The target was the TATA-box-binding protein of Thermoplasmata.

Target sequence: MVDVVVENIVVSAQVADEIDLDKLSKELPEAQYNPDLFPGLTIRSVSPRAAVILFSNGKAVCTGAKNIGDARDAVKKVCGMLGSKGFAVNKNPRVTVQNMVVSTNLKRDIDLGSIADSLKTKVEYEPERFPGLVYRTESDVVLLVFNSGRVVGTGGKSKKEMEMALKGLMEEISSIGVIEK

Starting nanobody, numbered sequentially like the target: DVQLVESGGGLVQPGGSLRLSCAASGRILVTLLDGWFRQAPGKAREFVVAIILGEKTNDAVSLEGRFTISRDNAKNTVYLQINSLRPEDTAVYYCASYGYDILDLDDSPPTSLYWGQGTLVTVSS

Backbone model:
């Protein structure tokens, strides 16, 4: 079993029924808001480290945290701030994990060419354009595999889901055989 | 560099339909928000529709539900289905994504706004 590190967690929450972002931006000059470019208002936090994006339909998206506790804390801080400015908010919104990025190392050199030859349409490998191999699972999980044994993955909603996808990849790679340096 | 690429534009008759698609070329993007914008000749760019982590947001008020966004996470591709096309829908359509490359996980919250180069939709009778 390899050690899997969570590098980023994306969560969402319904923090209000609606939010007047134009009004909020006037009362919160440090926020990033340019509706000509995108309809979200971004509040960056240092403690916990995160970015919270608010939308006019009352949805919040939080990214940048490496654990669910920090993500929840960032959302809760924004709800408190909105309430203090007179916005009608859900003071304790349900926070849902929507995506995460993980990394691991298989601790061996990987022959990506042999994997691509064996797995064919299950993978994308164009080393002249990108040195990594893209392994797409039947779920939303995608894994990038490098010849050093480093793997970066995304698309799962829990660490366990990502670990299961990695186990599946390792089983397929083992059946093909790998080349050690 | 991440590059979004639109496809599916073209010439269509009023009342017709088109499906536009948008994907990152050669990179894996985690997107927090995907959206479509359009710019008609001589007009400002306007918001069309967006999807937030798999949930559709509001359309622009004037679109009357004729525009449907969807996302295929396995293909990392965003779609715009445009129905009942009208001459006033003639525009360059841009996809945009707010998110990050999964390989760019430095100390900052790693978010950037990515745009496509646009695809022309022409509606003429």
């Amino acid at each position: 079993m390899v050690d899997v590190v969570v590098e980023n967690i994306v969560v969402s929450a319904q923090v209000a029924d609606e939010i007047d972002l134009d009004k909020l931006s006037k009362e919160l000059p440090e926020a990033q808001y340019n509706p000509d470019l995108f309809p979200g208002l971004t509040i960056r936090s240092v403690s916990p480290r995160a970015a919270v994006i608010l939308f006019s339909n009352g949805k919040a998206v939080c990214t940048g945290a490496k654990n669910i506790g920090d993500a929840r804390d960032a959302v809760k801080k924004v709800c408190g701030m909105l309430g203090s400015k007179g916005f009608a908010v859900n003071k304790n919104p349900r926070v849902t994990v929507q995506n995460m990025v993980v990394s691991t190392n298989l601790k061996r050199d990987i022959d990506l060419g042999s994997i691509a030859d064996s797995l064919k349409t299950k993978v994308e490998y164009e080393p002249e354009r990108f040195p990594g191999l893209v392994y797409r699972t039947e779920s939303d999980v995608v894994l990038l595999v490098f010849n050093s044994g480093r793997v970066v993955g995304t698309g799962g909603k829990s660490k366990k889901e990502m670990e299961m996808a990695l186990k599946g990849l390792m089983e397929e790679i083992s059946s093909i055989g790998v080349i050690e340096k | 560099d991440v590059q979004l690429v639109e496809s599916g534009g073209g010439l269509v008759q009023p009342g017709g339909s088109l499906r536009l698609s948008c994907a990152a070329s050669g990179r894996i993007l985690v997107t927090l928000l995907d959206g479509w914008f359009r710019q008609a000749p001589g007009k400002a760019r306007e918001f069309v529709v967006a999807i937030i982590l798999g949930e559709k947001t509001n359309d622009a008020v004037s679109l009357e539900g004729r525009f449907t966004i969807s996302r295929d996470n396995a293909k990392n591709t965003v779609y715009l289905q445009i129905n009942s096309l009208r001459p006033e829908d003639t525009a360059v359509y841009y996809c945009a994504s707010y998110g990050y490359d999964i390989l760019d996980l430095d100390d900052s919250p790693p978010t950037s706004l990515y745009w496509g180069q646009g695809t022309l939709v022409t509606v003429s009778s």

All structures were modelled, so every effect on binding is a prediction, not a measurement.

## Round 1: L103F

The binder's L103, in CDR3, lay against the target's hydrophobic F130, L144, F146 and V152. With L103F, predicted binding fell sharply. The variant could not be placed reliably on the target, perhaps because a rigid aromatic ring needed more room than this patch offered.

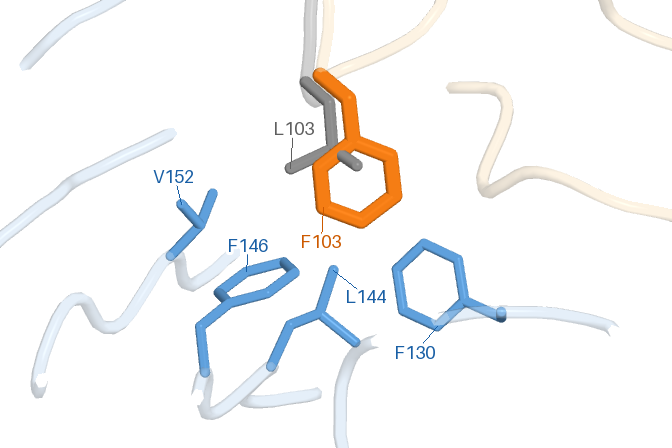
L103F beside target F130, L144, F146 and V152, with the old side chain gray, the new one orange and target residues blue. The close-ups each come from a single predicted structure, whose polar contacts are dashed; a bond that most other predictions lack is treated as absent in the text.

## Round 2: S108L

The binder's S108, also in CDR3, only grazed target R49. The S108L variant had lower predicted affinity than the incumbent, still the starting design. No dependable binding mode emerged. A greasy side chain was probably a poor neighbor for the charged arginine.

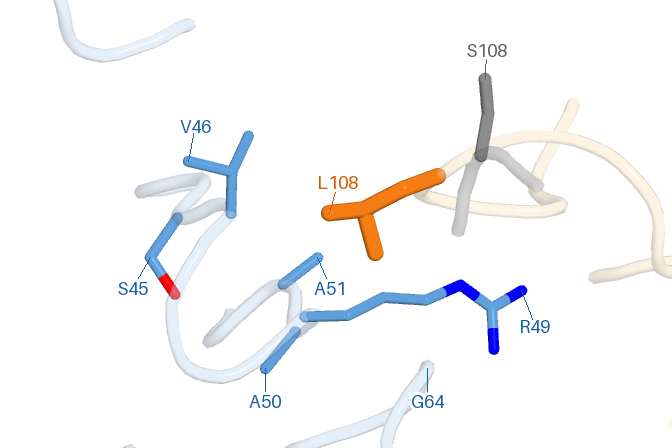
S108L with target S45, V46, R49, A50, A51 and G64.

## Round 3: A96V

The binder's A96, at the base of CDR3, rested against target F38. Following A96V, the complex showed impaired predicted binding. Its geometry was uncertain, but valine's branch may have crowded a spot where alanine's methyl group fitted.

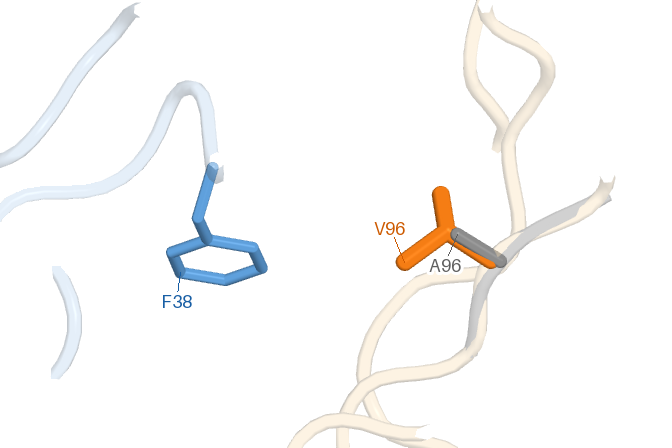
A96V next to target F38.

## Round 4: S108D

The incumbent still had serine at 108, in marginal contact with target R49. S108D was predicted to strengthen the interaction, and the variant became the incumbent. D108 made a backbone hydrogen bond with R49. Its negative charge plausibly suited the arginine as well, which would explain why aspartate helped where leucine had not.

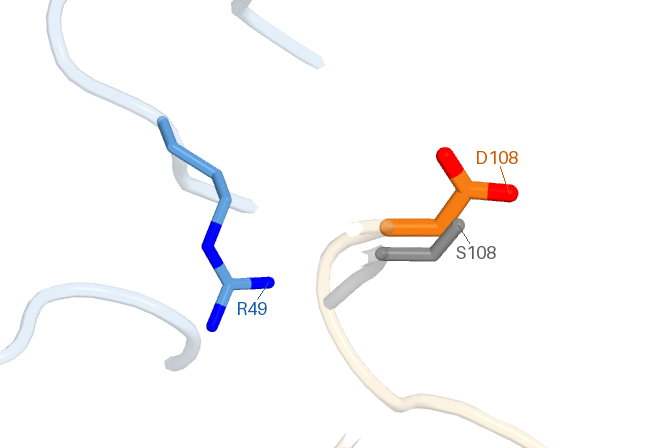
S108D next to target R49.

## Round 5: G35D

The binder's G35, in CDR1, brushed target F38. In the presence of G35D, modelled binding appeared greatly diminished. The aspartate made only faint contact with target L37, F38 and P39. A carboxylate beside this nonpolar loop would probably lose water without finding a partner, so the charge that suited position 108 was costly here.

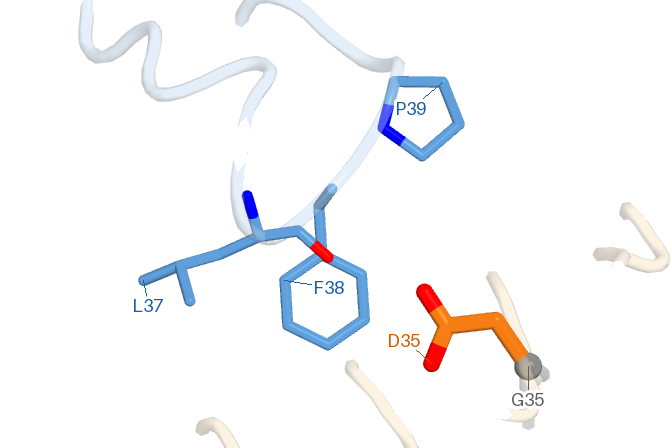
G35D beside target L37, F38 and P39.

## Round 6: E55V

The binder's E55, in CDR2, formed a salt bridge with target K59. After E55V, the modelled interface was plausibly far less stable. Valine kept no consistent contact with the target. Being short and uncharged, it could not replace the ion pair, the likely source of the loss.

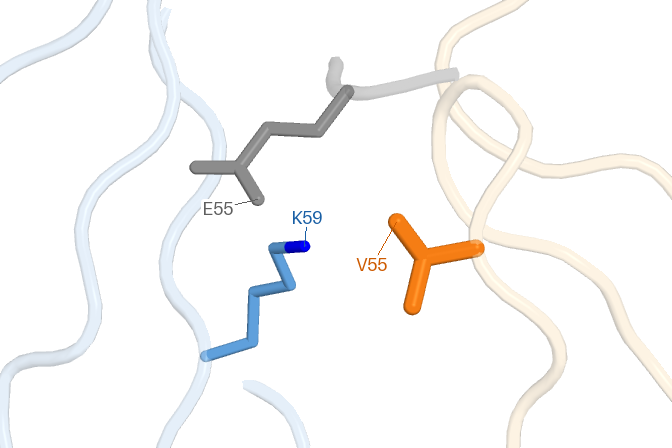
E55V and target K59, with the old binder laid onto the new pose.

## Round 7: L103R

This swap again replaced the binder leucine lying against target F130, L144, F146 and V152. With L103R, predicted binding dropped steeply. As with phenylalanine, no trustworthy arrangement emerged. Both replacements were larger than leucine, suggesting limited space, and arginine also brought a charge to an oily surface.

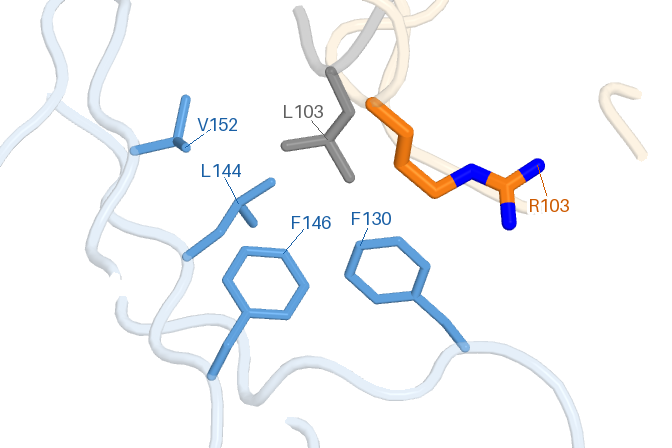
L103R with target F130, L144, F146 and V152.

## Round 8: D34I

The binder's D34, in CDR1, made slight contact with target F38. The D34I variant's computed affinity fell below the incumbent's.

Isoleucine found no lasting partner, and the surrounding contacts shifted. Binder I52 gained a backbone hydrogen bond to target K59, while binder L32 left target V61. Binder Y100 traded target V10 and V101 for packing and a hydrogen bond with T63. The swap may therefore have acted indirectly, by disturbing neighboring loops.

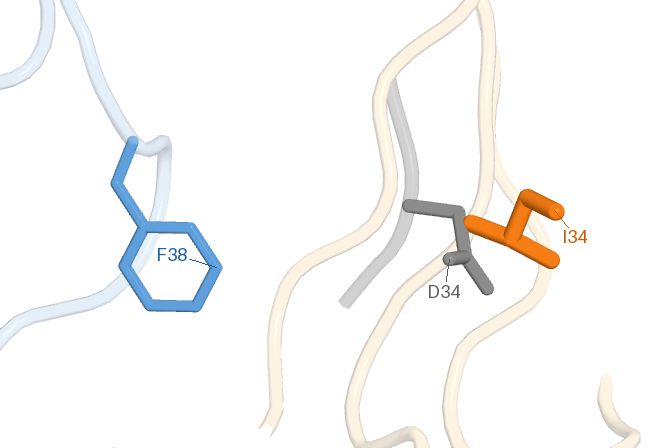
D34I near target F38.

## Round 9: P110R

The binder's P110, in CDR3, lightly touched target N8, R49, T63 and G64. Following P110R, the complex showed severely impaired predicted binding and had no well-defined pose. Losing proline's rigidity may have loosened the loop, and a positive charge near target R49 may have added repulsion.

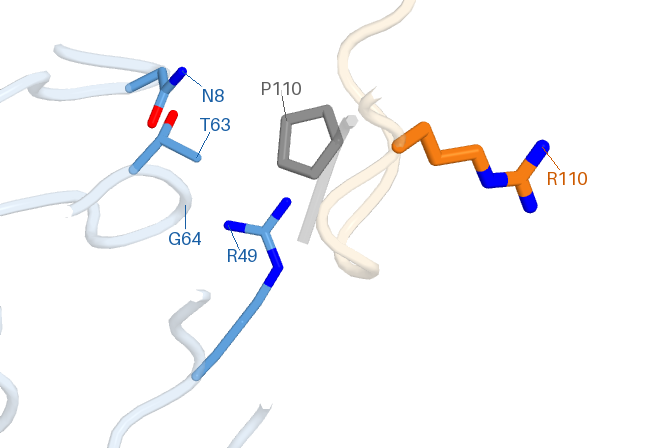
P110R among target N8, R49, T63 and G64.

## Round 10: G26R

The binder's G26, in CDR1, skimmed target F130. G26R was predicted to weaken the interaction. The arginine held no stable target contact, while binder T111 lost its hydrogen bond to target R44 and binder L113 lost contact with target F38. The long, charged side chain may have nudged the whole binder, though the contacts did not show how.

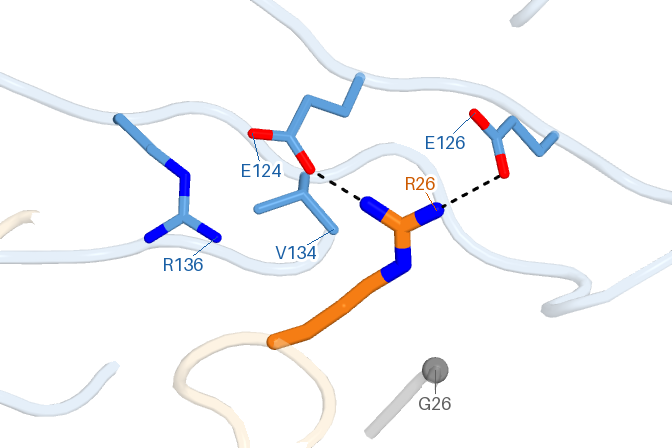
G26R with target E124, E126, V134 and R136, the old binder laid onto the new pose.

## Round 11: K56H

The binder's K56, in CDR2, had no regular contact with the target. In the presence of K56H, modelled binding appeared essentially unaffected, and the incumbent was kept. Histidine just reached target N57, and binder P109 gained contact with target R44. Position 56 seemed too peripheral for this swap to matter.

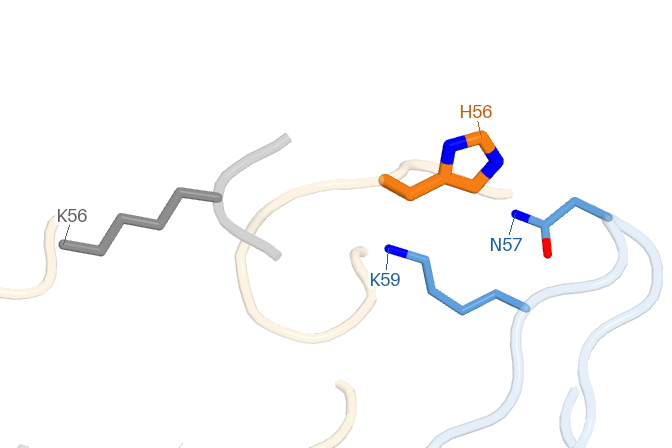
K56H with target N57 and K59, the old binder laid onto the new pose.

## Round 12: Y98Q

The binder's Y98, in CDR3, pressed against target F38 and I53 and hydrogen-bonded to target T42. After Y98Q, the modelled interface was plausibly more stable, and the swap joined S108D in the incumbent.

Glutamine preserved the contacts with F38 and I53, so these did not require a ring. Binder L32 now also reached target I53, although binder T111 lost its hydrogen bond to target R44. The slimmer side chain may have let its neighbors settle closer.

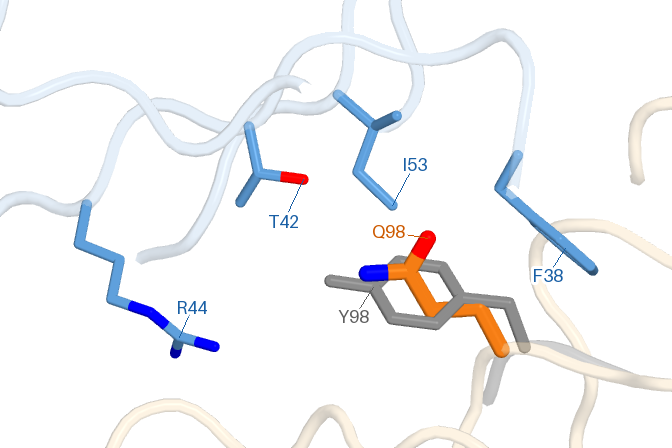
Y98Q among target F38, T42, R44 and I53.

## Round 13: P110F

In the new incumbent, binder P110 sat against target G64. With P110F, predicted binding went down.

Phenylalanine contacted target R49, T63 and G64. Binder D108 gained a salt bridge to target R44, and binder T111 gained a hydrogen bond to R44 and contact with target I53. However, binder P109 lost its backbone hydrogen bond to R44 and its packing against target R49 and A50. As with arginine, replacing proline probably disturbed the loop's shape, a cost the added contacts did not repay.

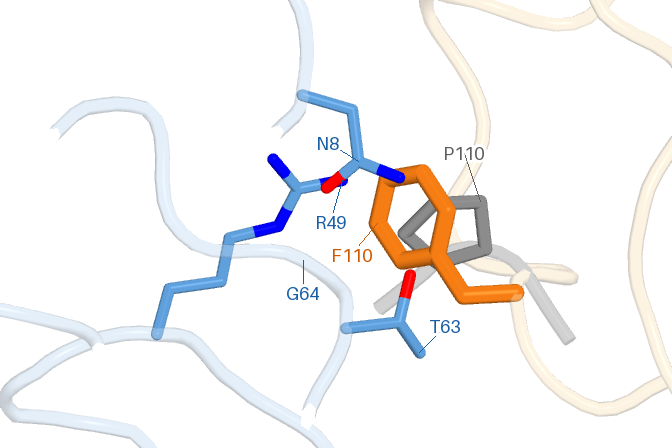
P110F among target N8, R49, T63 and G64.

## Round 14: G26N

Binder G26 still made only glancing contact with target F130. The G26N variant roughly matched the incumbent in predicted affinity and was not adopted. Asparagine leaned on target R129, and the binder's framework N76 gained a hydrogen bond to target R136. This position apparently accommodated a modest, neutral side chain more readily than arginine.

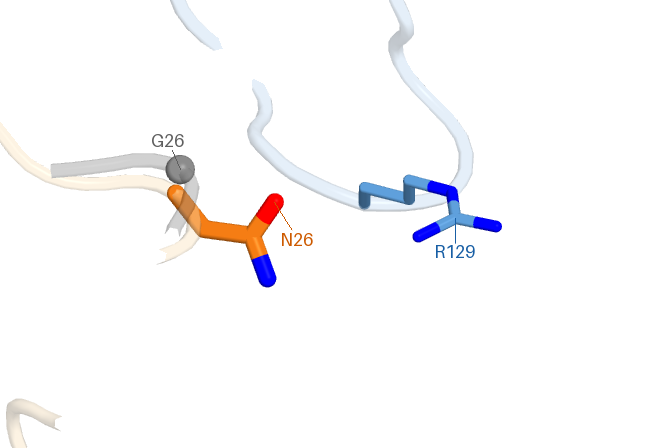
G26N next to target R129.

## Round 15: L103G

This swap removed the binder side chain that met target F130, L144, F146 and V152. Following L103G, the complex showed poorer predicted binding. Glycine retained only a trace of contact with F130 and L144. Binder V30 also lost target N99, and binder Y100 lost target V10. Lost packing and a more flexible backbone could both have contributed.

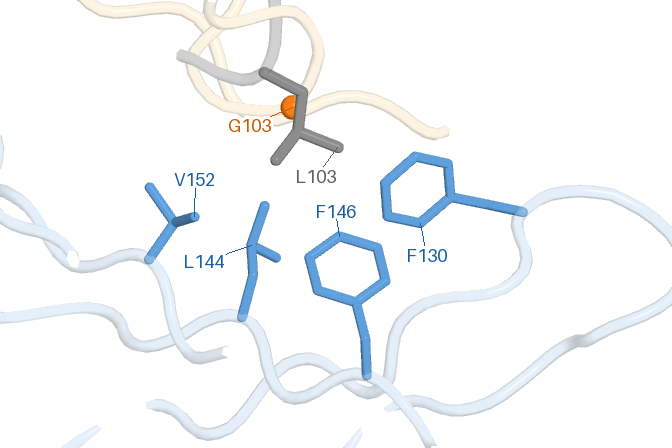
L103G with target F130, L144, F146 and V152.

## Round 16: L53I

The binder's L53, in CDR2, lay against target V10. L53I was predicted to strengthen the interaction and was carried forward with S108D and Y98Q. Isoleucine touched target V10, V61 and Q98, and binder N76 gained a hydrogen bond to target R136. Since the two side chains are isomers, the gain probably came from shape, with isoleucine's earlier branch fitting the target's strands better.

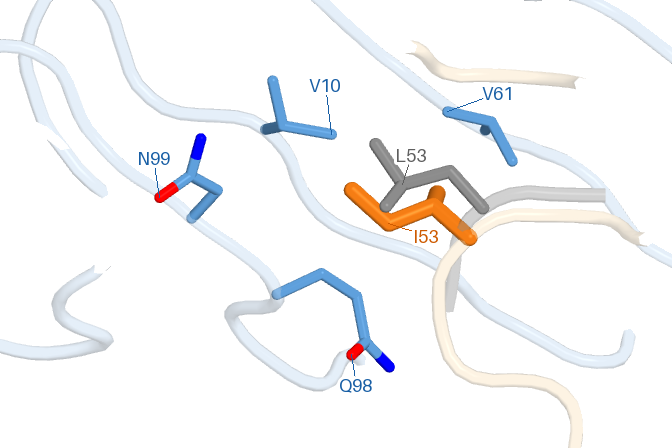
L53I with target V10, V61, Q98 and N99.

## Round 17: L103S

Binder L103 remained against target F130, L144, F146 and V152. In the presence of L103S, modelled binding appeared about unchanged, so the incumbent stood.

Serine kept only F130. Binder T111 regained its hydrogen bond to target R44, while binder Y100 lost target V10. Leucine's broad packing thus seemed dispensable in this incumbent. The contacts did not clearly explain why serine was tolerated when glycine was not, although serine would leave the backbone less flexible.

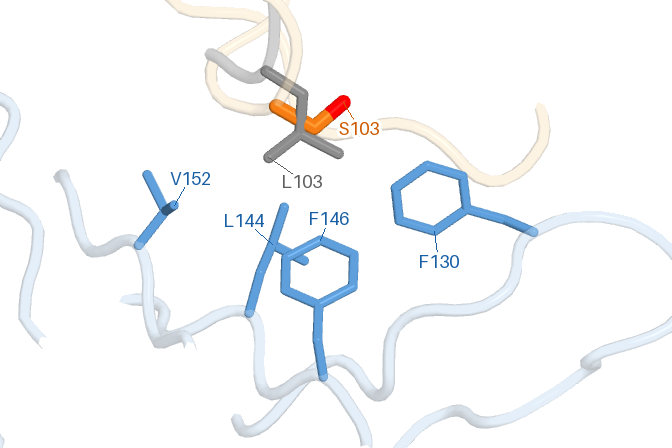
L103S with target F130, L144, F146 and V152.

## The resulting design

The best design overall was L53I+Y98Q+S108D, predicted to bind far better than the starting nanobody.

Final sequence: DVQLVESGGGLVQPGGSLRLSCAASGRILVTLLDGWFRQAPGKAREFVVAIIIGEKTNDAVSLEGRFTISRDNAKNTVYLQINSLRPEDTAVYYCASQGYDILDLDDDPPTSLYWGQGTLVTVSS

In its confidently modelled interface, binder D108 formed a salt bridge with target R49 and a backbone hydrogen bond with target R44. Binder Q98 hydrogen-bonded to target T42, and binder E55 to target N57.

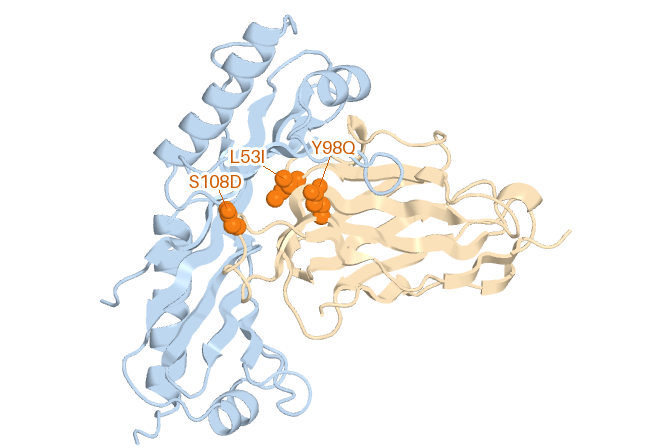
The final complex, with the target pale blue, the binder pale orange and side chains that differ from the start as orange spheres.

## What the target wanted

The predictions favored a largely nonpolar face against the target's strands. Binder L32 and I53 covered target V10 and V61, binder L33 and I52 met target F55, and binder Y100 and I102 met target V101. Of these binder positions, only 53 was varied, and isoleucine was preferred to leucine. Around target F38, the models favored compact residues: glycine at binder position 35, alanine at 96 and glutamine at 98.

Acidic side chains were favored beside the target's basic residues, with aspartate at binder position 108 near R44 and R49, and glutamate at 55 near K59 and N57. Binder P110 and D34 were worth keeping, probably for loop shape, and position 103 accepted leucine or serine.

The predictions argued against large side chains at binder positions 103 and 110, glycine at 103, arginine at 26, aspartate at 35, and hydrophobic replacements at 34, 55 and 108. Overall, they favored close fit and well-placed charge over added bulk.